Designing an antibody against the DNA-binding domain of BvgA

Our target was the LuxR-type helix-turn-helix domain of BvgA, a regulator of virulence genes in Bordetella bronchiseptica. The site was a largely helical surface that included a short loop, and the binder was an antibody Fv.

Target sequence: DSTLISVLSNRELTVLQLLAQGMSNKDIADSMFLSNKTVSTYKTRLLQKLNATSLVELIDLAKRNN

Starting design: VH: EVQLVESGGGLVQPGGSLRLSCAASGFTFRDYPMHWVRQSPGKGLEWVARIYPDDGTTRYADSVKGRFTISADTSKNTAYLQMNSLRAEDTAIYYCSRNLSTMDPAMGYWGQGTLVTVSS VL: DIQMTQSPILLSASVGDRVTITCRASQDVGYLVAWYQQRTNGSPRLLIYSADSLQSGVPSRFSGSRSGTDFTLTISSLQPEDIADYYCQQLFGGPATFGAGTKVEIK

Co-folded model of the target and the binder:
């Protein structure tokens, strides 16, 4: 069941997948043709929507559900 | 209304140079990544370069790296493509485009294009 | 570089037909695929972003979908004004590569 993932937009899910692959903000911004500022905004949204308090926790959630 | 207007295209000999301009209006210029994309009969659509005007970060396609320079002047709401060491294969219509939004990279807005012809 | 293999190259159909155009990405690109329409002598026009989101002002007969690395643009009922070239584009990594295009015509 992917209930946690079902609350994410397509773009949020893509950012989460790239974080789980170990990509930095700069690498994600370059990959998605977005600014570093935008990537930081996505990370904040992911933390809020998934009730995570850190990047490590966020990545753990992504790996357990991916 | 978002508008993008390209200019500066023309006929140039191989090895020559041109500078393209993309005049932007109707949005906060510094907030959006801007692109140059070219289209030729043989190769279709090809992304060329990107700039984020707020911090000046740039990226280039390998085919143009070292020869082309993208830049932006936020006081004039204008992006530029300086093209040096031009080759026949650079012949194309050059479009500028803007990301759909600050949050989505799709190219939501396009200019009408400017033709660059590189011919002996 | 990520390749976008688009098919068919030419699509000939009747007014009212349901038509589909596909693109296959050479690796996972998530949902970062856009679809564009280009009429003769025109600039590209965004139709679909994030694989399945319809751009404002685009008729609802257009839709997009993703299955893994396969992406589809669908026109549910082809209209005469839909005669154009159509392109997919990945926006995930490296150069933002486009498909080779599909020419849609009315037979």
């Amino acid at each position: 069941d992917s209930t946690l993932i079902s609350v994410l937009s397509n773009r949020e899910l893509t950012v989460l997948q790239l974080l789980a692959q170990g990509m930095s903000n700069k690498d994600i911004a370059d990959s998605m043709f977005l600014s570093n500022k935008t990537v930081s905004t996505y990370k904040t949204r992911l933390l809020q929507k998934l009730n995570a308090t850190s990047l490590v926790e966020l990545i753990d959630l992504a790996k357990r559900n991916n | 209304e978002v508008q993008l207007v390209e200019s500066g295209g023309g006929l140039v000999q191989p090895g020559g140079s041109l500078r393209l301009s993309c005049a932007a209006s109707g949005f906060t210029f510094r907030d959006y990544p801007m692109h140059w994309v070219r289209q030729s009969p043989g190769k279709g659509l090809e992304w060329v370069a990107r700039i984020y005007p707020d911090d000046g970060t740039t990226r280039y396609a390998d085919s143009v790296k070292g020869r082309f320079t993208i830049s932006a002047d936020t006081s004039k709401n204008t992006a530029y493509l300086q093209m040096n060491s031009l080759r026949a294969e650079d012949t194309a219509i050059y479009y500028c485009s803007r990301n759909l939004s600050t949050m989505d990279p799709a190219m939501g807005y396009w200019g009408q294009g400017t033709l660059v012809t590189v011919s002996s | 570089d990520i390749q976008m293999t688009q098919s068919p190259i030419l699509l000939s159909a009747s007014v009212g037909d349901r038509v589909t155009i596909t693109c296959r990405a050479s690796q996972d690109v998530g949902y970062l695929v856009a679809w564009y329409q280009q009429r003769t002598n025109g600039s590209p026009r965004l139709l679909i972003y994030s694989a399945d989101s319809l751009q404002s002002g685009v008729p609802s007969r257009f839709s997009g979908s993703r299955s893994g690395t396969d992406f589809t643009l669908t026109i549910s009922s082809l209209q005469p004004e839909d005669i154009a070239d159509y392109y997919c584009q990945q926006l995930f990594g490296g150069p933002a590569t486009f498909g080779a295009g599909t020419k849609v015509e009315i037979k």

All structures and binding effects described here were computed, and none was measured. Residues are numbered sequentially along each chain, and antibody positions are marked VH or VL.

In the starting model, both chains gathered around F33 in the target's loop. VH R50 and R59 formed salt bridges with target D30, and VH D104 formed one with target R11. A script chose the substitutions, applying each set to the running best.

1. We began with Y to R at position 52 of VH and, in VL, S to L at position 50, P to F at position 95 and A to M at position 96. VH Y52 had rested on target S35, and VL S50 had hydrogen-bonded to target N10 and R11. VL P95 had grazed target F33, while VL A96 packed against it. With these in place, the target was predicted to be engaged worse than by the starting design. No reliable pose emerged, so we could not assign blame.

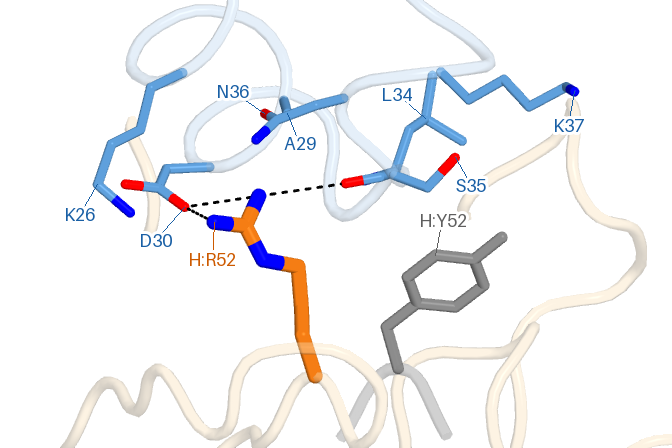
Y to R at VH position 52 near target D30, L34 and S35, with the old side chain gray, the new one orange and target residues blue. Dashes in these pictures mark polar contacts in a single prediction; the text counts only contacts that most of the models share.

2. Next came N to Y at position 99 and P to R at position 105, both in VH. The asparagine had hydrogen-bonded to the backbone of target F33, and the proline had lain against target M32, F33 and L34. According to the prediction, this variant bound worse than the running best. Its placement was uncertain, but two large side chains may have crowded the target's loop.

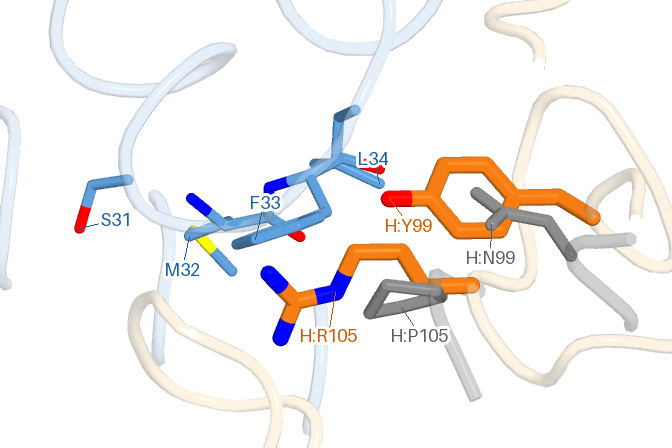
P to R at VH position 105 and N to Y at VH position 99, beside target M32, F33 and L34.

3. This design combined Y to S at position 52 with D to Q at position 104, both in VH. The tyrosine had touched target S35, and the aspartate had paired with target R11. The takeaway was that predicted binding deteriorated. The model gave no dependable geometry. Neutral glutamine cannot form a salt bridge, a plausible cost, though the smaller serine may also have mattered.

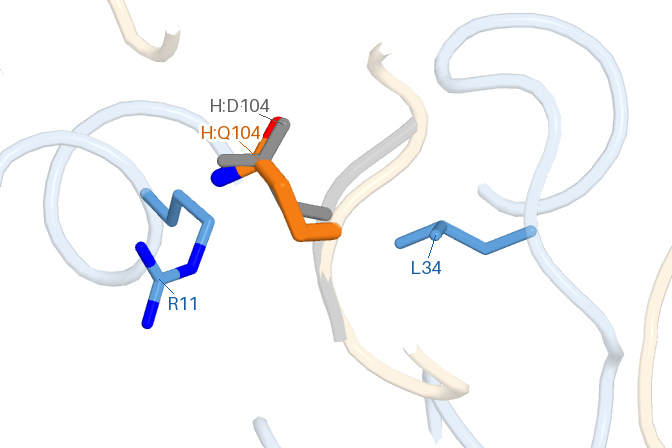
D to Q at VH position 104, with target R11 and L34.

4. We then had D to H at position 104 of VH, again the partner of target R11, and F to G at position 92 of VL. The phenylalanine had leaned on target L18 while its backbone hydrogen-bonded to target S31. According to the structural model, the pair decreased binding. The new contacts were unresolved; losing either the negative charge or the ring could have been responsible.

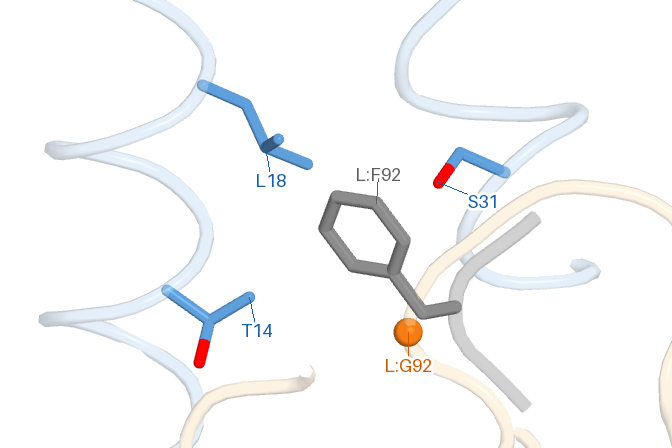
F to G at VL position 92, with target T14, L18 and S31.

5. Here the substitutions were Y to V at position 52 of VH and F to H at position 92 of VL, whose rings had met target S35 and L18, respectively. The computed effect of this pair: stronger binding. VH V52 still touched target S35, and VL H92 kept the backbone bond to target S31 but left L18. VH P33 gained contact with target L34, and VH R59 exchanged its salt bridge with target D30 for a hydrogen bond to that residue's backbone. These trades did not clearly explain the gain. Both substitutions were carried forward.

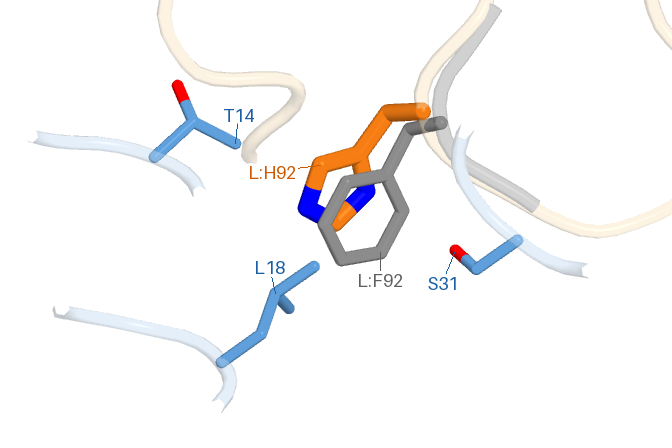
F to H at VL position 92, with target T14, L18 and S31.

6. A single substitution followed, P to F at position 33 of VH, where the proline had touched target L34. With it in place, the target was predicted to be engaged far worse than by the running best. The model could not place the antibody confidently, which left the cause unexplained.

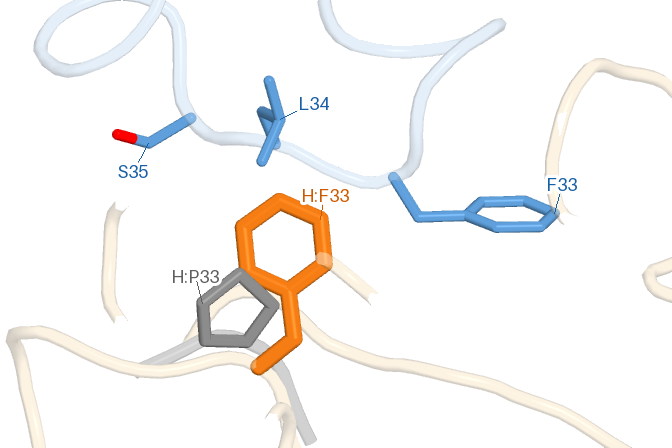
P to F at VH position 33, facing target F33, L34 and S35.

7. Then came G to Y at position 30 of VL, where glycine had only brushed target T14. According to the prediction, this variant bound better than the running best. The tyrosine lay across target T14, Q17 and L18 and hydrogen-bonded to Q21. VL H92 gained contact with target L18 but lost its bond to S31, and VH R50 left target F33. The ring probably helped by covering helix surface that glycine could not reach, and it was kept.

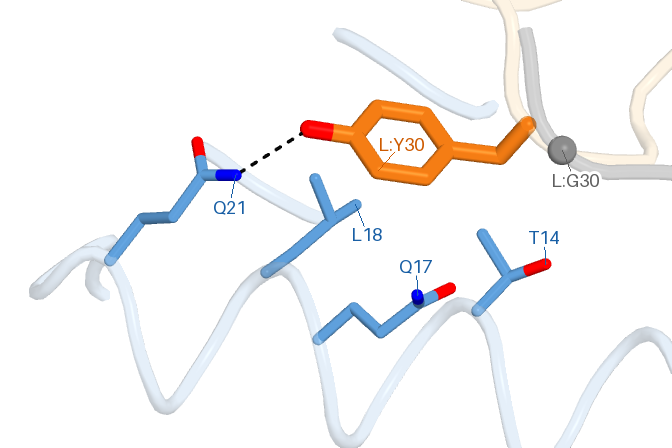
G to Y at VL position 30, with target T14, Q17, L18 and Q21.

8. This design paired P to V at position 105 of VH with A to K at position 96 of VL. Both old residues had touched target F33, the proline also meeting M32 and L34. The takeaway was that modelled binding deteriorated sharply. There was no trustworthy pose, although a charged lysine beside the target's nonpolar ring was one reasonable suspect.

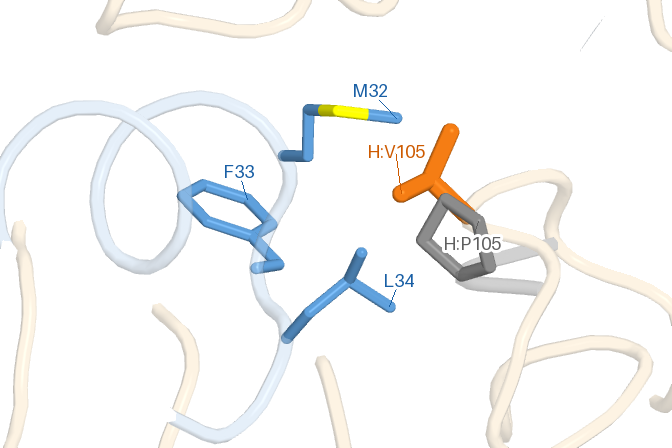
P to V at VH position 105, with target M32, F33 and L34.

9. Next were T to Q at position 102 of VH and H to L at position 92 of VL. The threonine's backbone had hydrogen-bonded to target T38, and the histidine had touched target L18. According to the structural model, binding was essentially unaffected. Both contacts survived, and VL L92 regained the backbone bond to target S31. Bonds made through the backbone may explain the tolerance for different side chains. Neither substitution was kept.

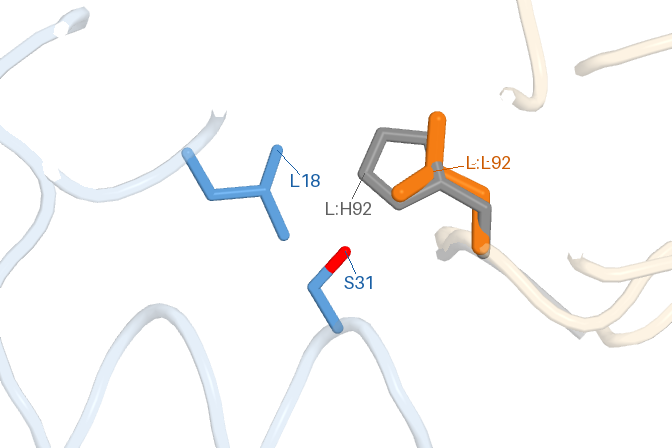
H to L at VL position 92, with target L18 and S31.

10. Here P to F at position 33 of VH joined three VL substitutions: Y to L at position 31, L to F at position 91 and G to I at position 93. The old residues had contacted target L34, N10, F33 and S31, respectively, the last through a bond between backbones. The predicted effect of the set: much weaker binding. Added bulk around the target's loop may have hurt, but without a credible pose we could not tell.

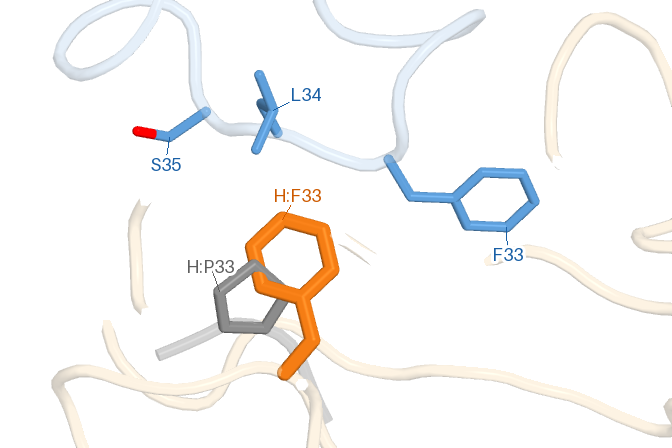
P to F at VH position 33, near target F33, L34 and S35.

11. We then saw P to L at position 33 of VH and G to S at position 93 of VL. The proline had touched target L34, and the glycine had bonded backbone to backbone with target S31. With these in place, the target was predicted to be engaged far worse. The leucine reached target F33 as well as L34, and VL H92 gained hydrogen bonds to target S31. However, the serine lost glycine's bond, VH H35 and N99 lost hold of target F33, and VH R59 lost its bond to target D30. Either substitution may have shifted the fit around the loop.

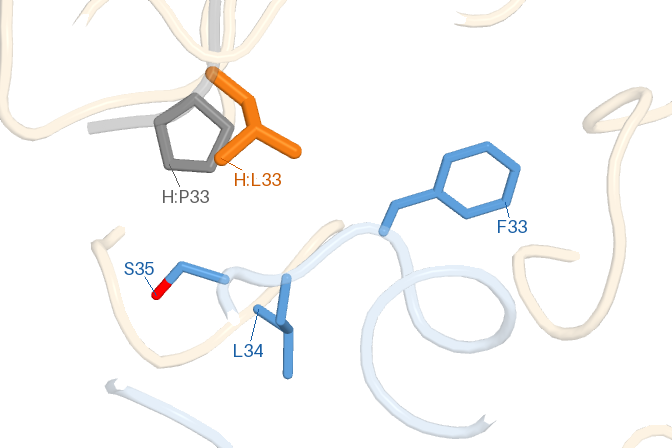
P to L at VH position 33, with target F33, L34 and S35.

12. This design carried D to R at position 55, N to R at position 99 and P to G at position 105 in VH, plus Y to T at position 31 in VL. The aspartate had skimmed target N36, the asparagine and proline had held the region around target F33, and the tyrosine had met target N10. According to the prediction, the variant bound far worse. No pose was convincing; perhaps glycine loosened the third VH binding loop, or an arginine fitted poorly.

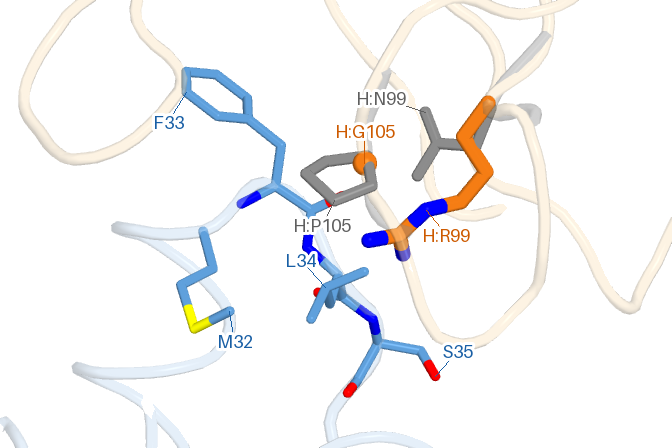
P to G at VH position 105 and N to R at VH position 99, laid onto the earlier design's pose beside target M32, F33, L34 and S35.

13. Next came P to I at position 105 of VH and D to Q at position 52 of VL. The proline had sat against target M32, F33 and L34, and the aspartate had hydrogen-bonded to target N10. The takeaway was a steep fall in predicted binding. The contacts could not be read reliably. As with valine, a branched side chain may have suited VH position 105 poorly, though neither was tested alone.

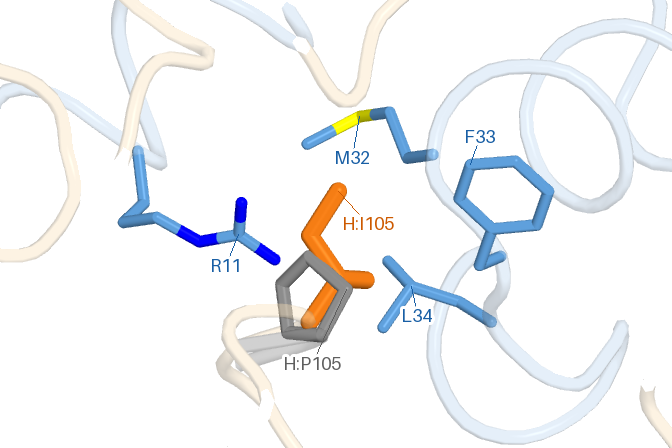
P to I at VH position 105, with target R11, M32, F33 and L34.

14. P to F at position 33 of VH, beside target L34, appeared alone again, now with VL Y30 present. According to the structural model, it left binding about the same. The ring touched target F33, L34 and S35, while VH H35 and W47 lost target F33, so gains and losses may have cancelled. The contrast with design 6 suggested either dependence on the background or variability in the prediction. The substitution was not kept.

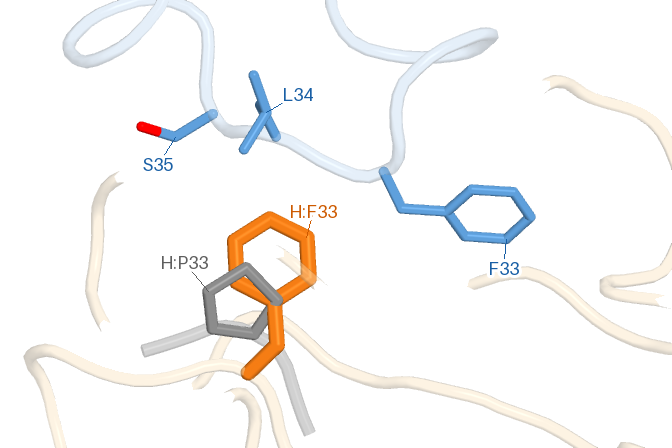
P to F at VH position 33, alongside target F33, L34 and S35.

15. Here V to Y at position 52 of VH accompanied three VL substitutions: A to V at position 51, H to F at position 92 and P to R at position 95. VH V52 had touched target S35, VL H92 had met target L18, VL P95 had grazed target F33, and VL A51 had lacked a steady partner. The modelled effect of the set: stronger binding. The restored VH Y52 sat on target S35, and the restored VL F92 on target L18 and S31. VL V51 and R95 only brushed the target. VH R59 recovered its salt bridge to target D30, and VL Y31 reached target L13. The benefit may have been partly indirect, and no substitution could be singled out. All four were carried forward.

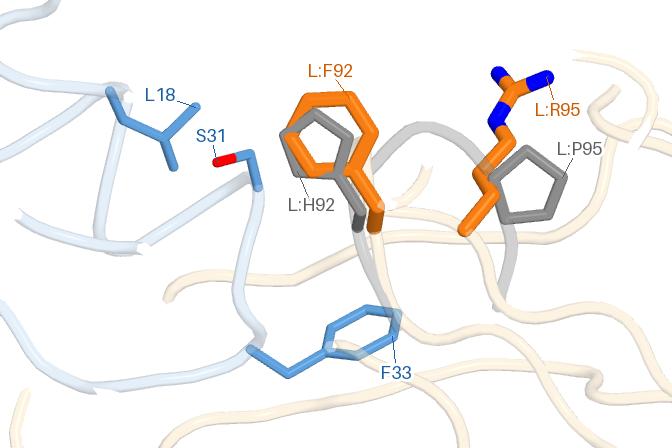
H to F at VL position 92 and P to R at VL position 95, with target L18, S31 and F33.

16. Then came Y to R at position 30 of VL, where tyrosine had covered target T14, Q17 and L18 and bonded to Q21. With arginine in place, the target was predicted to be engaged far worse. Arginine kept target T14 and the Q21 bond but lost Q17 and L18, and VL L32 slipped off target T14. This suggested that the ring's broad packing mattered more than the hydrogen bond.

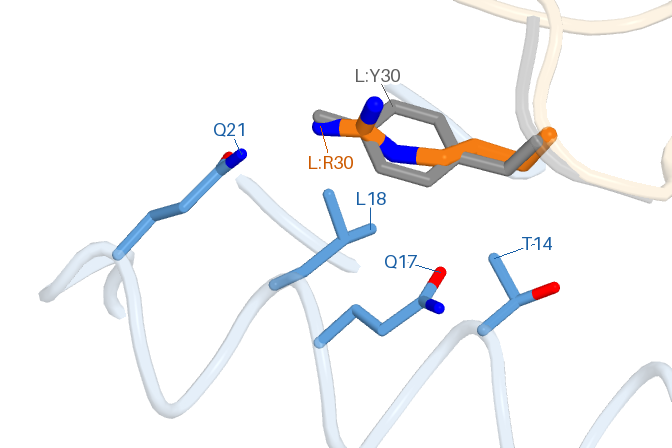
Y to R at VL position 30, with target T14, Q17, L18 and Q21.

17. This design paired P to N at position 105 of VH with R to K at position 95 of VL. The proline had touched target M32, F33 and L34, while the arginine had scarcely reached F33. According to the prediction, the variant bound better than the running best. The asparagine packed against target M32 and hydrogen-bonded to its backbone, while the lysine stayed peripheral. VH M103 and VL S50 lost hydrogen bonds to target R11. A small amide may have suited the exposed target backbone, though its effect was not isolated. Both substitutions were kept.

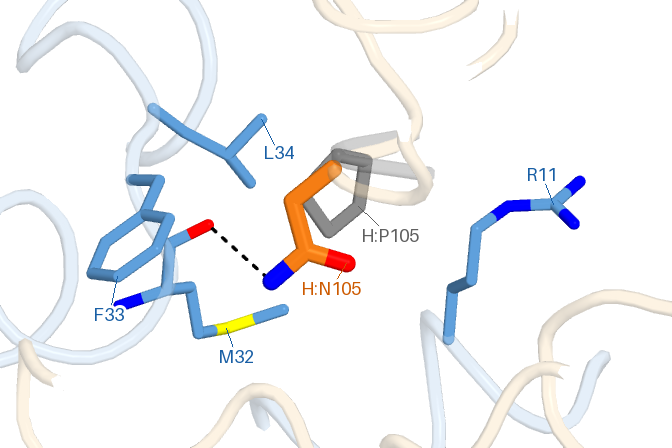
P to N at VH position 105, with target R11, M32, F33 and L34.

Design 17 was the overall best, predicted to bind far better than the start, with a confidently modelled interface. Its net changes were VH N105 and VL Y30, V51 and K95.

Final design: VH: EVQLVESGGGLVQPGGSLRLSCAASGFTFRDYPMHWVRQSPGKGLEWVARIYPDDGTTRYADSVKGRFTISADTSKNTAYLQMNSLRAEDTAIYYCSRNLSTMDNAMGYWGQGTLVTVSS VL: DIQMTQSPILLSASVGDRVTITCRASQDVYYLVAWYQQRTNGSPRLLIYSVDSLQSGVPSRFSGSRSGTDFTLTISSLQPEDIADYYCQQLFGGKATFGAGTKVEIK

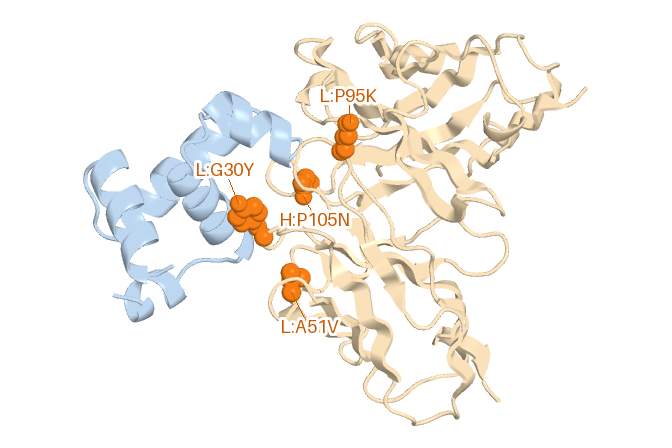
The final complex, with the target pale blue, the antibody pale orange and side chains that differ from the start as orange spheres.

So what did this target want? The clearest lesson was that the predictions favored tyrosine at VL position 30, spread across target T14, Q17 and L18, over glycine or arginine. The best model also enclosed target F33 with VH H35 and the nonpolar VL L91 and A96, and laid VH M103 against target T38, T41 and Y42. Its charges were complementary, with acidic VH D104 at target R11 and basic VH R50 and R59 at target D30.

Along the target's backbone from S31 to F33, the predictions favored a design with compact hydrogen-bonding partners: asparagines at VH positions 99 and 105, and glycines at VL positions 93 and 94. VH position 52 accepted tyrosine or valine, and VL position 92 phenylalanine, histidine or leucine. The predictions argued against removing the charge at VH position 104, enlarging VH position 99 or VL positions 93 and 96, or placing arginine, valine, isoleucine or glycine at VH position 105, although all those warnings came from combined substitutions.